# Substitutions in a minibinder directed at ribosomal protein uS8

The surface covered by the binder lay on small ribosomal subunit protein uS8 from Katanobacteria. It was formed from helices, strands and their connecting loops, and it presented a mixture of nonpolar side chains, charged groups and exposed backbone.

Target sequence: MNTDSISDMLTRIRNAQSRKSGFVEMPYSKLKEEIAKLIVQTGFASDVKVFKAKDSKFKGMSISLKYNELMEPAISKIERVSKSSLRKYFGAKDLKPIIAGLGVEVISTSRGIMTANEARKKHLGGEVICRFY

The starting design was a 77-residue helical minibinder with the sequence: NREAYIRARWNYTNAREKLEGQYRYEKRVLEELLEEEGEEAHEEIYEDLREEKRLYEEYMREAEEIYQRKLREIAAQ

Here is the predicted structure of the unmutated complex.
């Protein structure tokens, strides 16, 4: 209804890590899948899978999470960037690392979901969606 | 003290894995741009490749320095 589906995704990930679950499941969407693929590609999670029940049009997705020997999660912090935040303007000089070089900022551009650094290299502007640490 | 050492090592290896993943991702983006763009763009792309490598090496060094500092703190109790 009025629920932000990206906020729901991020909350599910946080809750799964709090429970030390090996994976987190959520309803499928293309946007969520693209964000999850970025998380995997940049080293914050190990895998993402899409699944569909045999007799259902409903699709789901699952992200495999990473932990150390003490069951502490690889993702230290997840931030949802508010839609009411000022649109991030991507001049070539906007980002030195937002978080000490370890964070990844996910941005939606006219050419798709990518890291903010990739968007800068491609001279694309866009809206910051979330950050992972 | 045992858990502190385990946690310090994890923070270090986790940071290195993220830095390596991010560097690999950004390098691939730039290498694909080299294949797609004409020669007039290549100088900028090579500059970006050098900058990504410089930042990666800088951050890897910083991660190791933080780790070594943490080890000394743990040893000092």
């Amino acid at each position: 209804m009025n629920t932000d589906s990206i906020s729901d995704m991020l909350t599910r990930i946080r809750n799964a890590q709090s429970r030390k679950s090996g994976f987190v499941e959520m309803p499928y969407s293309k946007l969520k899948e693209e964000i999850a693929k970025l998380i995997v590609q940049t080293g914050f999670a190990s895998d993402v899978k899409v699944f569909k029940a045999k007799d259902s049009k409903f699709k789901g997705m699952s992200i495999s999470l990473k932990y150390n020997e003490l069951m502490e999660p690889a993702i230290s912090k997840i931030e949802r960037v508010s839609k009411s935040s000022l649109r991030k303007y991507f001049g070539a000089k906007d980002l030195k690392p937002i978080i000490a070089g370890l964070g990844v900022e996910v941005i939606s551009t006219s050419r798709g979901i990518m890291t903010a650094n990739e968007a800068r290299k491609k001279h694309l502007g866009g809206e910051v969606i979330c950050r992972f640490y | 003290n045992r858990e502190a050492y385990i946690r310090a090592r994890w923070n270090y290896t986790n940071a290195r894995e993220k830095l390596e993943g991010q560097y690999r991702y950004e390098k691939r983006v730039l290498e694909e741009l080299l294949e797609e763009e004409g020669e007039e763009a290549h100088e900028e792309i090579y500059e970006d490749l050098r900058e990504e490598k410089r930042l990666y090496e800088e951050y890897m060094r910083e991660a190791e320095e933080i780790y070594q500092r943490k080890l000394r703190e743990i040893a000092a109790q």

All structures were computer models, and every effect on binding was predicted from their interfaces rather than measured. Each round made one or more substitutions in the parent sequence, meaning the best binder up to that point, and was judged against it.

Round 1. Incorporating L33H was predicted to reduce affinity. In the binder's first helix, L33 had only grazed target K121, and the histidine variant could not be placed reliably on the target. Leucine may have suited the lysine's hydrocarbon stem better than a polar ring did, although so marginal a contact explained little.

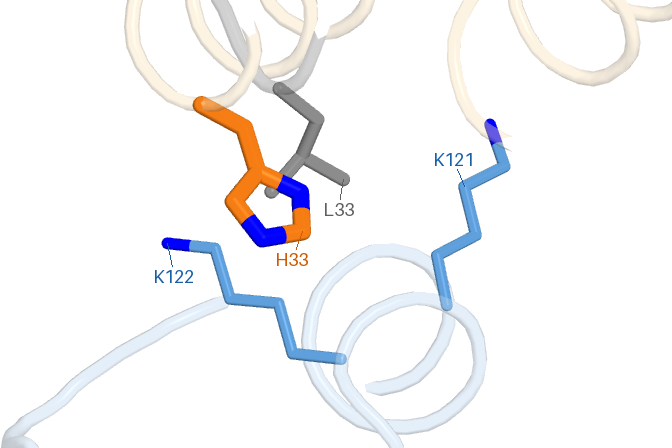
L33H beside target K121 and K122, with the old side chain in gray, the new one in orange and target residues in blue. In every panel, a dashed line is a polar contact in that particular model; the text counts only contacts that most of the models share.

Round 2. With K18Q and L30R, modelled binding weakened. Binder K18 had rested against target F44 and hydrogen-bonded to the backbone of target A74, while binder L30 had lain against target K121. The variant gave no dependable pose. Glutamine may have been too short, or arginine repelled by the target lysine, but the effects could not be separated.

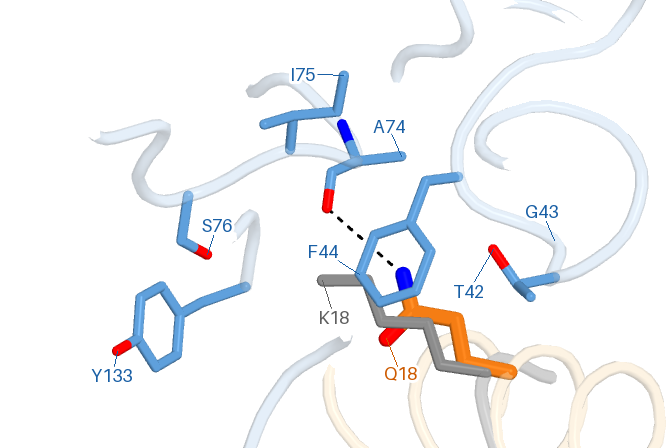
K18Q with surrounding target residues, including F44, A74 and Y133.

Round 3. The computed verdict on W10Y was greatly reduced binding. W10, in the binder's first helix, had packed against target loop residues Y67, N68 and A74. The tyrosine variant's placement was uncertain, but its smaller ring probably could not cover the loop as the broad indole had.

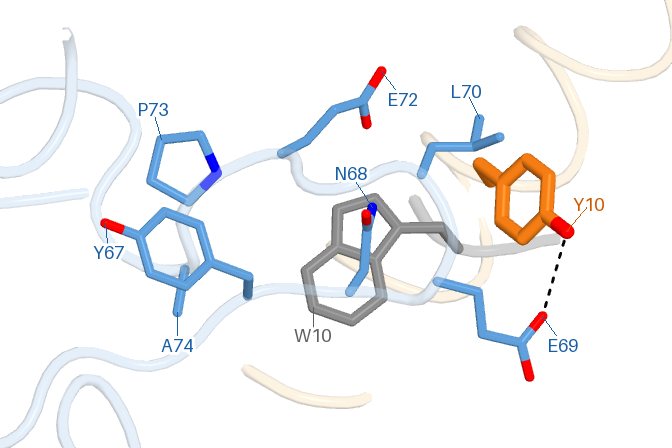
W10Y at the target loop containing Y67, N68 and A74.

Round 4. With K18R, the modelled complex seemed more loosely bound, and no reliable arrangement emerged. Arginine preserved the positive charge, so charge alone appeared insufficient. Its wide guanidinium group may have fitted poorly where lysine had reached past target F44 to the A74 backbone.

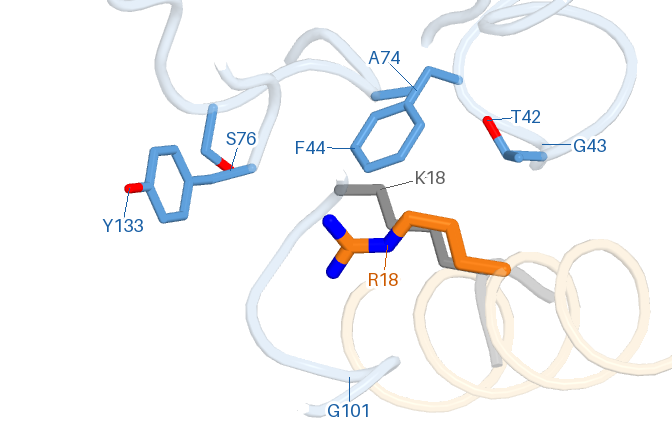
K18R near target T42, F44, A74 and Y133.

Round 5. After E17D and K70R, the binder showed a large predicted gain in affinity over the parent sequence, and both substitutions were carried forward. Binder D17 kept the glutamate's salt bridge to target K66, while position 70, in the second helix, made no lasting target contact as either residue. Elsewhere, binder L19 met target G101, binder Q22 hydrogen-bonded to that glycine's backbone, and binder Y25 reached target T42, although binder E52 lost its hydrogen bond to target N117. The shorter acid may have seated the first helix more closely, but neither substitution was tested alone.

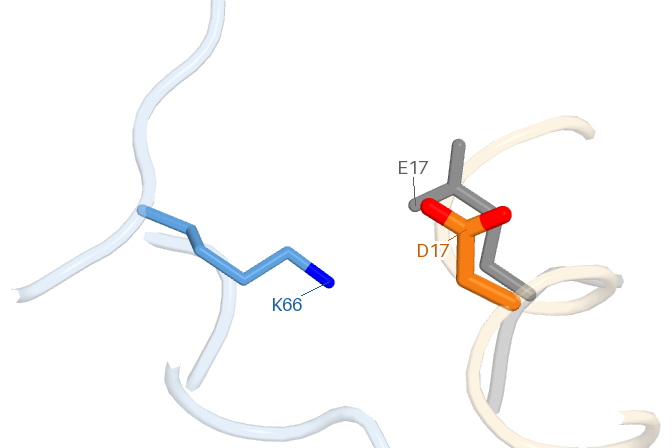
E17D opposite target K66.

Round 6. Carrying E44K, the binder formed a predicted interaction stronger than that of the parent sequence, and the substitution was retained. In the binder's second helix, E44 had scarcely reached target H123, and K44 had no persistent partner. The hydrogen bond from binder Q22 moved from the backbone of target G101 to that of L102, while binder L19 and Y59 left target G101 and A100, respectively. These contacts did not account for the gain.

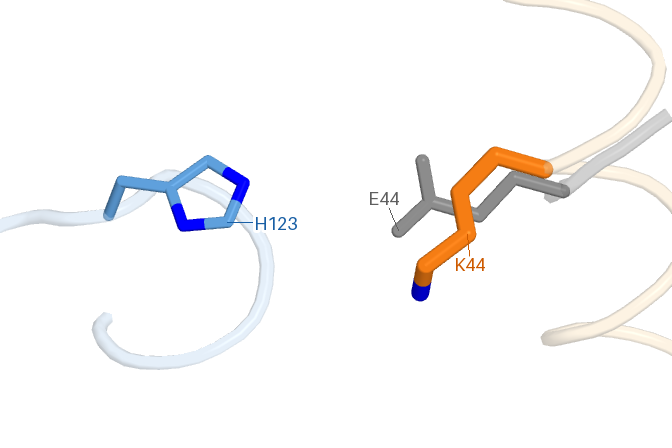
E44K and target H123.

Round 7. Incorporating N14I and K18L was predicted to reduce affinity sharply. Binder N14 and K18 had both hydrogen-bonded to the backbone of target A74, which isoleucine and leucine side chains cannot do. No trustworthy pose was obtained, plausibly because these polar anchors were gone, though the share due to each was unknown.

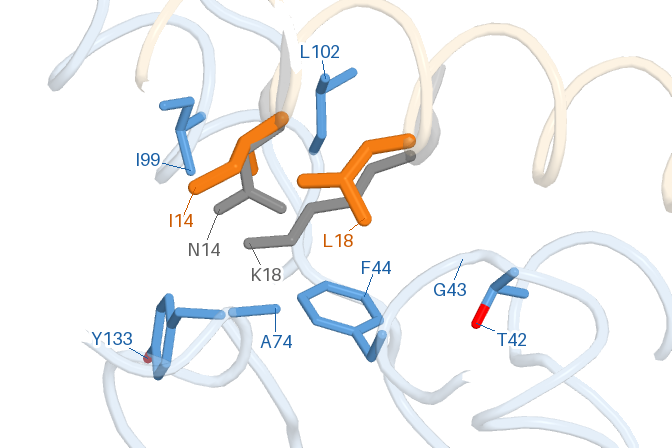
N14I and K18L near target F44, A74, I99 and L102.

Round 8. With Q22S and A63P, computed binding held roughly steady, and the parent sequence was kept. Binder Q22 had packed against target T42 and V104 and bonded to the L102 backbone, whereas serine only brushed T42. Binder position 63 had no stable target contact before or after, although proline can distort a helix. New packing of binder L19 on target G101, and of binder Y59 on target A100 and G101, may have offset the losses.

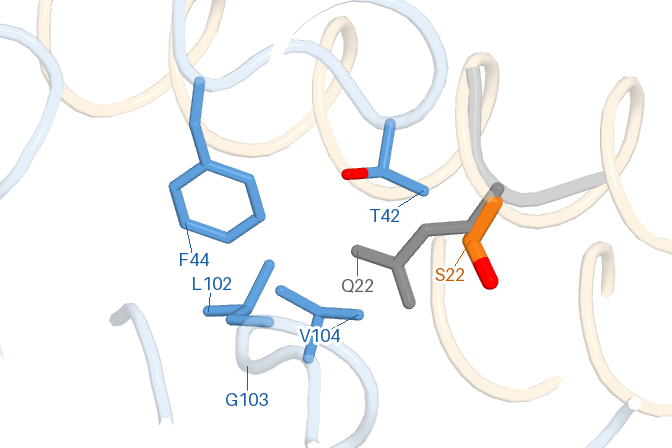
Q22S among target T42, F44, L102 and V104.

Round 9. The predicted verdict on N14S was much weaker binding. Binder N14 had both touched target A74 and hydrogen-bonded to its backbone, but serine, apparently too short, sustained neither contact. The salt bridge from binder D17 to target K66 also disappeared, as did the packing of binder Y25 on target T42, suggesting that asparagine helped to position the helix.

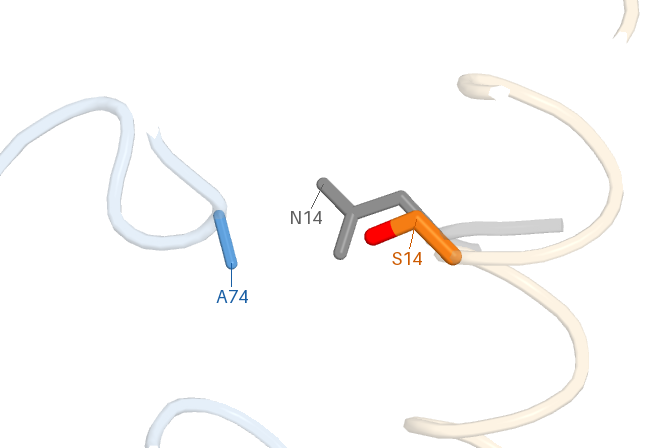
N14S facing target A74.

Round 10. With Q22I, the modelled complex seemed far more loosely bound. Isoleucine packed against target T42, L102 and V104 but could not hydrogen-bond to the L102 backbone, and binder R7 lost its packing on target E72. Because the serine variant had also lacked that bond, a likelier cause was a branched, nonpolar side chain crowding the site or burying unpartnered backbone groups.

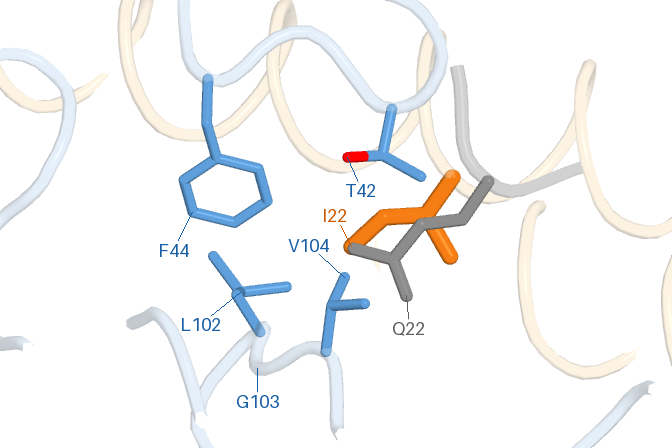
Q22I with target T42, L102 and V104.

Round 11. After A15T and Y59N, the binder showed a large computed loss in affinity relative to the parent sequence. Binder A15 had lightly touched target L102, whereas threonine held no contact. Binder Y59 had lacked a steady partner, and asparagine merely skimmed target I99. Binder R7 and L19 also came away from target L70 and L102, respectively. Threonine's lower helix propensity or removal of the aromatic ring may have disturbed the binder's own structure, but neither was isolated.

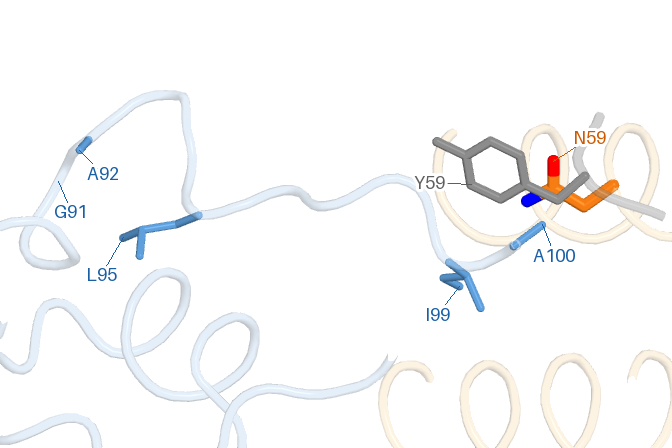
Y59N near target L95, I99 and A100.

Round 12. Carrying L33P, the binder was predicted to interact more weakly than the parent sequence did. Binder L33 had by now been lying against target K122, a contact that proline did not keep. Binder E26 and E52 also lost their packing on target N117 and K121, respectively. Proline, which lacks a backbone amide hydrogen, probably unsettled the helix as well as removing leucine's nonpolar reach.

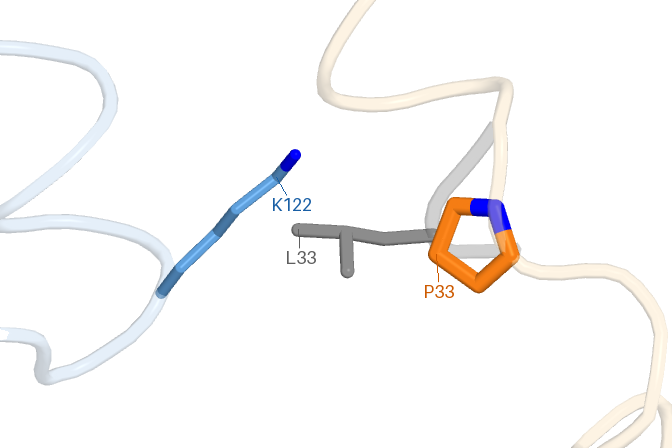
L33P beside target K122.

Round 13. Incorporating G21A lowered the expected affinity. Binder G21 had sat just within reach of target Q41 and T42, and the added methyl pressed on T42. Binder K18 gained contact with target G43, but binder D17 lost its salt bridge, and binder L19 and Q22 lost their hold on target L102. Although alanine usually favors helices, glycine may have allowed a closer approach here.

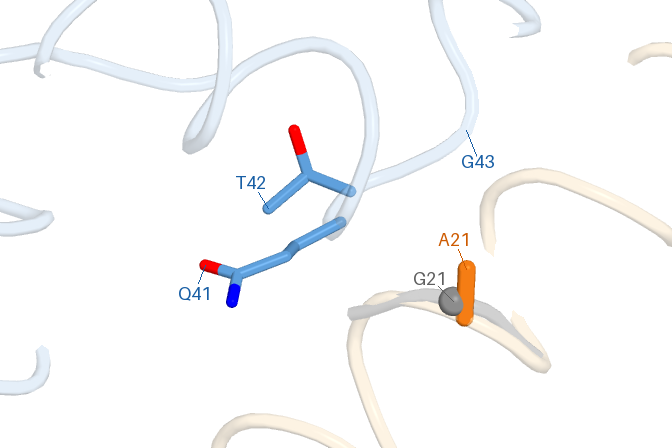
G21A opposite target Q41, T42 and G43.

Round 14. With D17N, predicted binding weakened. The neutral amide only grazed target G43 and K66, where aspartate had formed a salt bridge with the lysine. Binder L19 and Q22 shifted from target L102 to G101, and binder R7 left target L70. Since the two side chains are nearly equal in size, the missing charge was the probable cause.

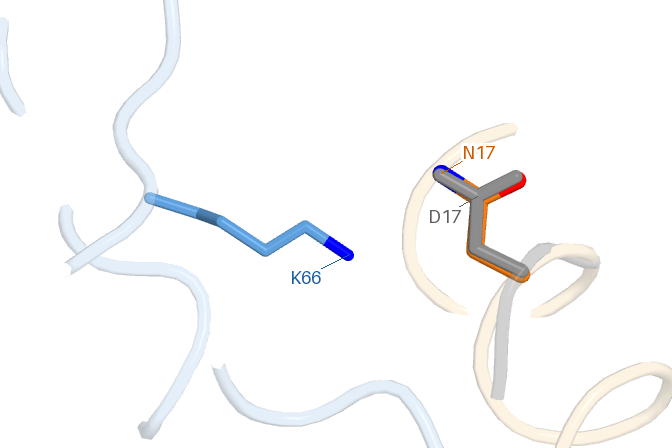
D17N and target K66.

Round 15. The modelled verdict on K18M was greatly reduced binding. Methionine packed against target G43, F44, A74 and L102 but gave up lysine's hydrogen bond to the A74 backbone, and binder Y25 parted from target T42. Together with the arginine result, this suggested that the site needed a slender chain ending in a hydrogen-bond donor, for which broader nonpolar contact was no substitute.

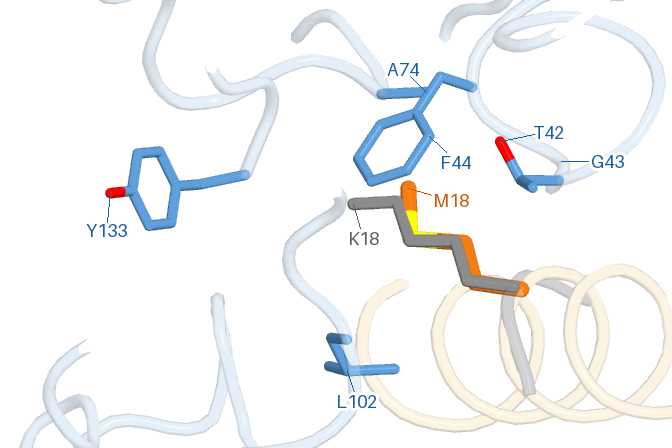
K18M among target G43, F44, A74 and L102.

Round 16. With E26I, the modelled complex seemed more tightly bound, and the variant became the parent sequence. In the binder's first helix, E26 had hydrogen-bonded to target T115, touched N117 and formed a salt bridge with K121. Isoleucine instead lay against target N117, E118 and K121. Binder D48 gained contact with target K121, while binder Q22 lost its bond to target L102 and binder Y25 its packing on target T42. Covering the hydrocarbon portions of polar side chains may have been worth more than holding an acid near target E118.

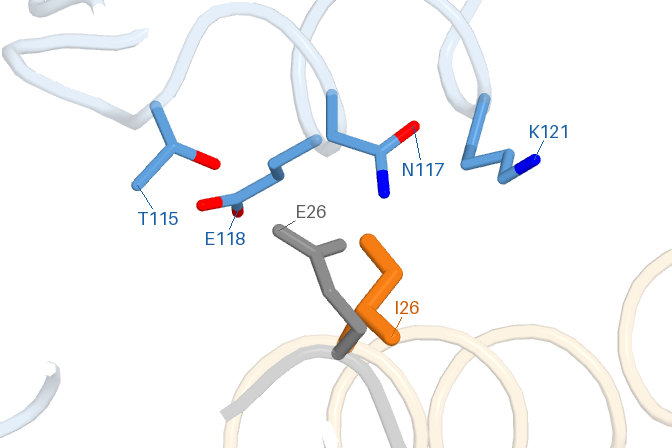
E26I with target T115, N117, E118 and K121.

Round 17. After R7E and I66V, the binder showed a predicted loss in affinity relative to the parent sequence. Binder R7 had formed a salt bridge with target E72, and glutamate, while still touching it, brought like charges together. In the binder's second helix, the shorter valine lost isoleucine's contact with target I99. Either change could have contributed.

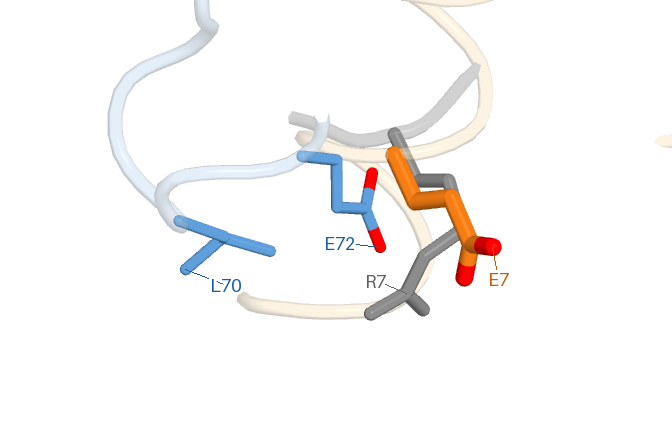
R7E near target L70 and E72.

Round 18. Carrying Q22H, the binder formed a computed interaction weaker than that of the parent sequence. Glutamine had packed on target T42 and V104 and was again bonded to the G101 backbone. Histidine contacted target T42 and F44 and bonded to the G103 backbone instead. Its rigid ring may have fitted less well, a cost apparently not repaid by new salt bridges from binder D48 and E52 to target K121 and R120, respectively.

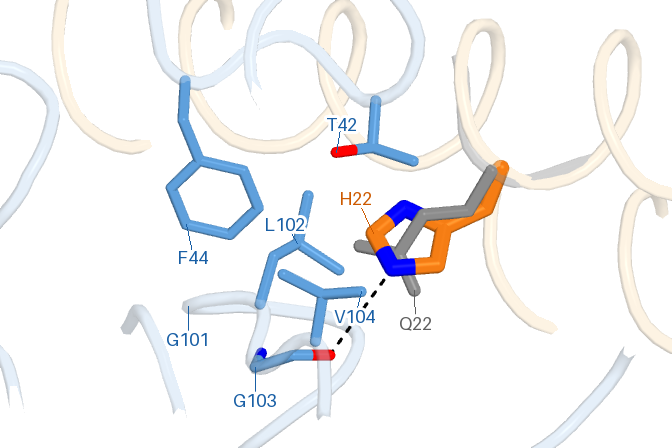
Q22H among target T42, F44, G101, G103 and V104.

Round 19. Incorporating Y25F was predicted to reduce affinity greatly. In the binder's first helix, Y25 had packed against target L38, Q41, T115 and E118 and hydrogen-bonded to E118. Phenylalanine kept most of this packing but lost the T115 contact and the hydrogen bond. The hydroxyl, the only difference between the residues, therefore appeared to be an important anchor.

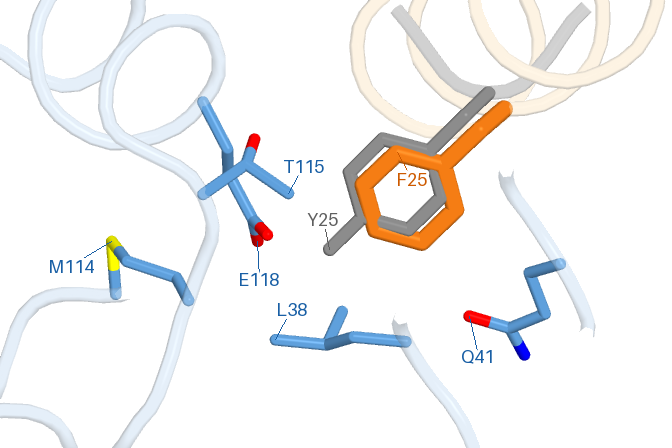
Y25F with target L38, Q41, T115 and E118.

The best design combined E17D, K70R, E44K and E26I. Its interface was modelled with confidence, and it was predicted to bind far better than the starting design.

Final sequence: NREAYIRARWNYTNARDKLEGQYRYIKRVLEELLEEEGEEAHEKIYEDLREEKRLYEEYMREAEEIYQRRLREIAAQ

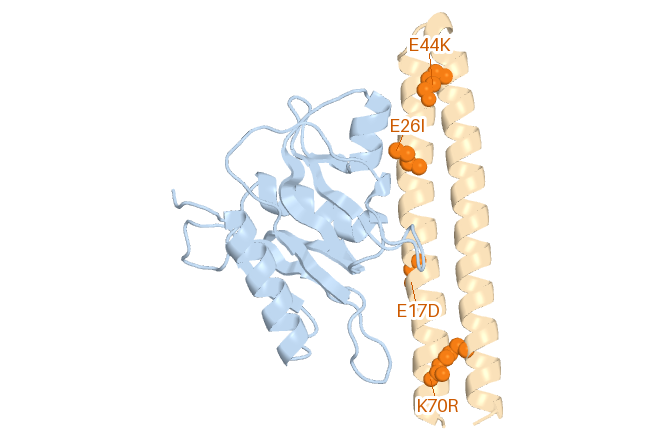
The whole final complex, with the target in pale blue, the binder in pale orange and side chains that differ from the start as orange spheres.

The predictions favored an interface carried mainly by the binder's first helix. They called for a broad aromatic ring at W10, hydrogen-bond donors of suitable reach at N14 and K18 for the backbone of target A74, and a hydroxyl-bearing ring at Y25 for target E118. They also favored a short acid at binder position 17 opposite target K66, glycine at position 21, and aliphatic side chains at positions 26 and 33 along the target helix bearing K121 and K122. Lysine was preferred to glutamate at binder position 44 without a clear contact explanation, while support for binder R7, L30, I66 and R70 came only from paired substitutions.

The predictions disfavored exchanging the polar anchors at binder positions 14, 18 and 25 for nonpolar side chains, and even close relatives such as tyrosine at position 10 or arginine at position 18. They also argued against neutralizing position 17, placing a branched or ring-shaped side chain instead of glutamine at position 22, and introducing histidine or proline at position 33.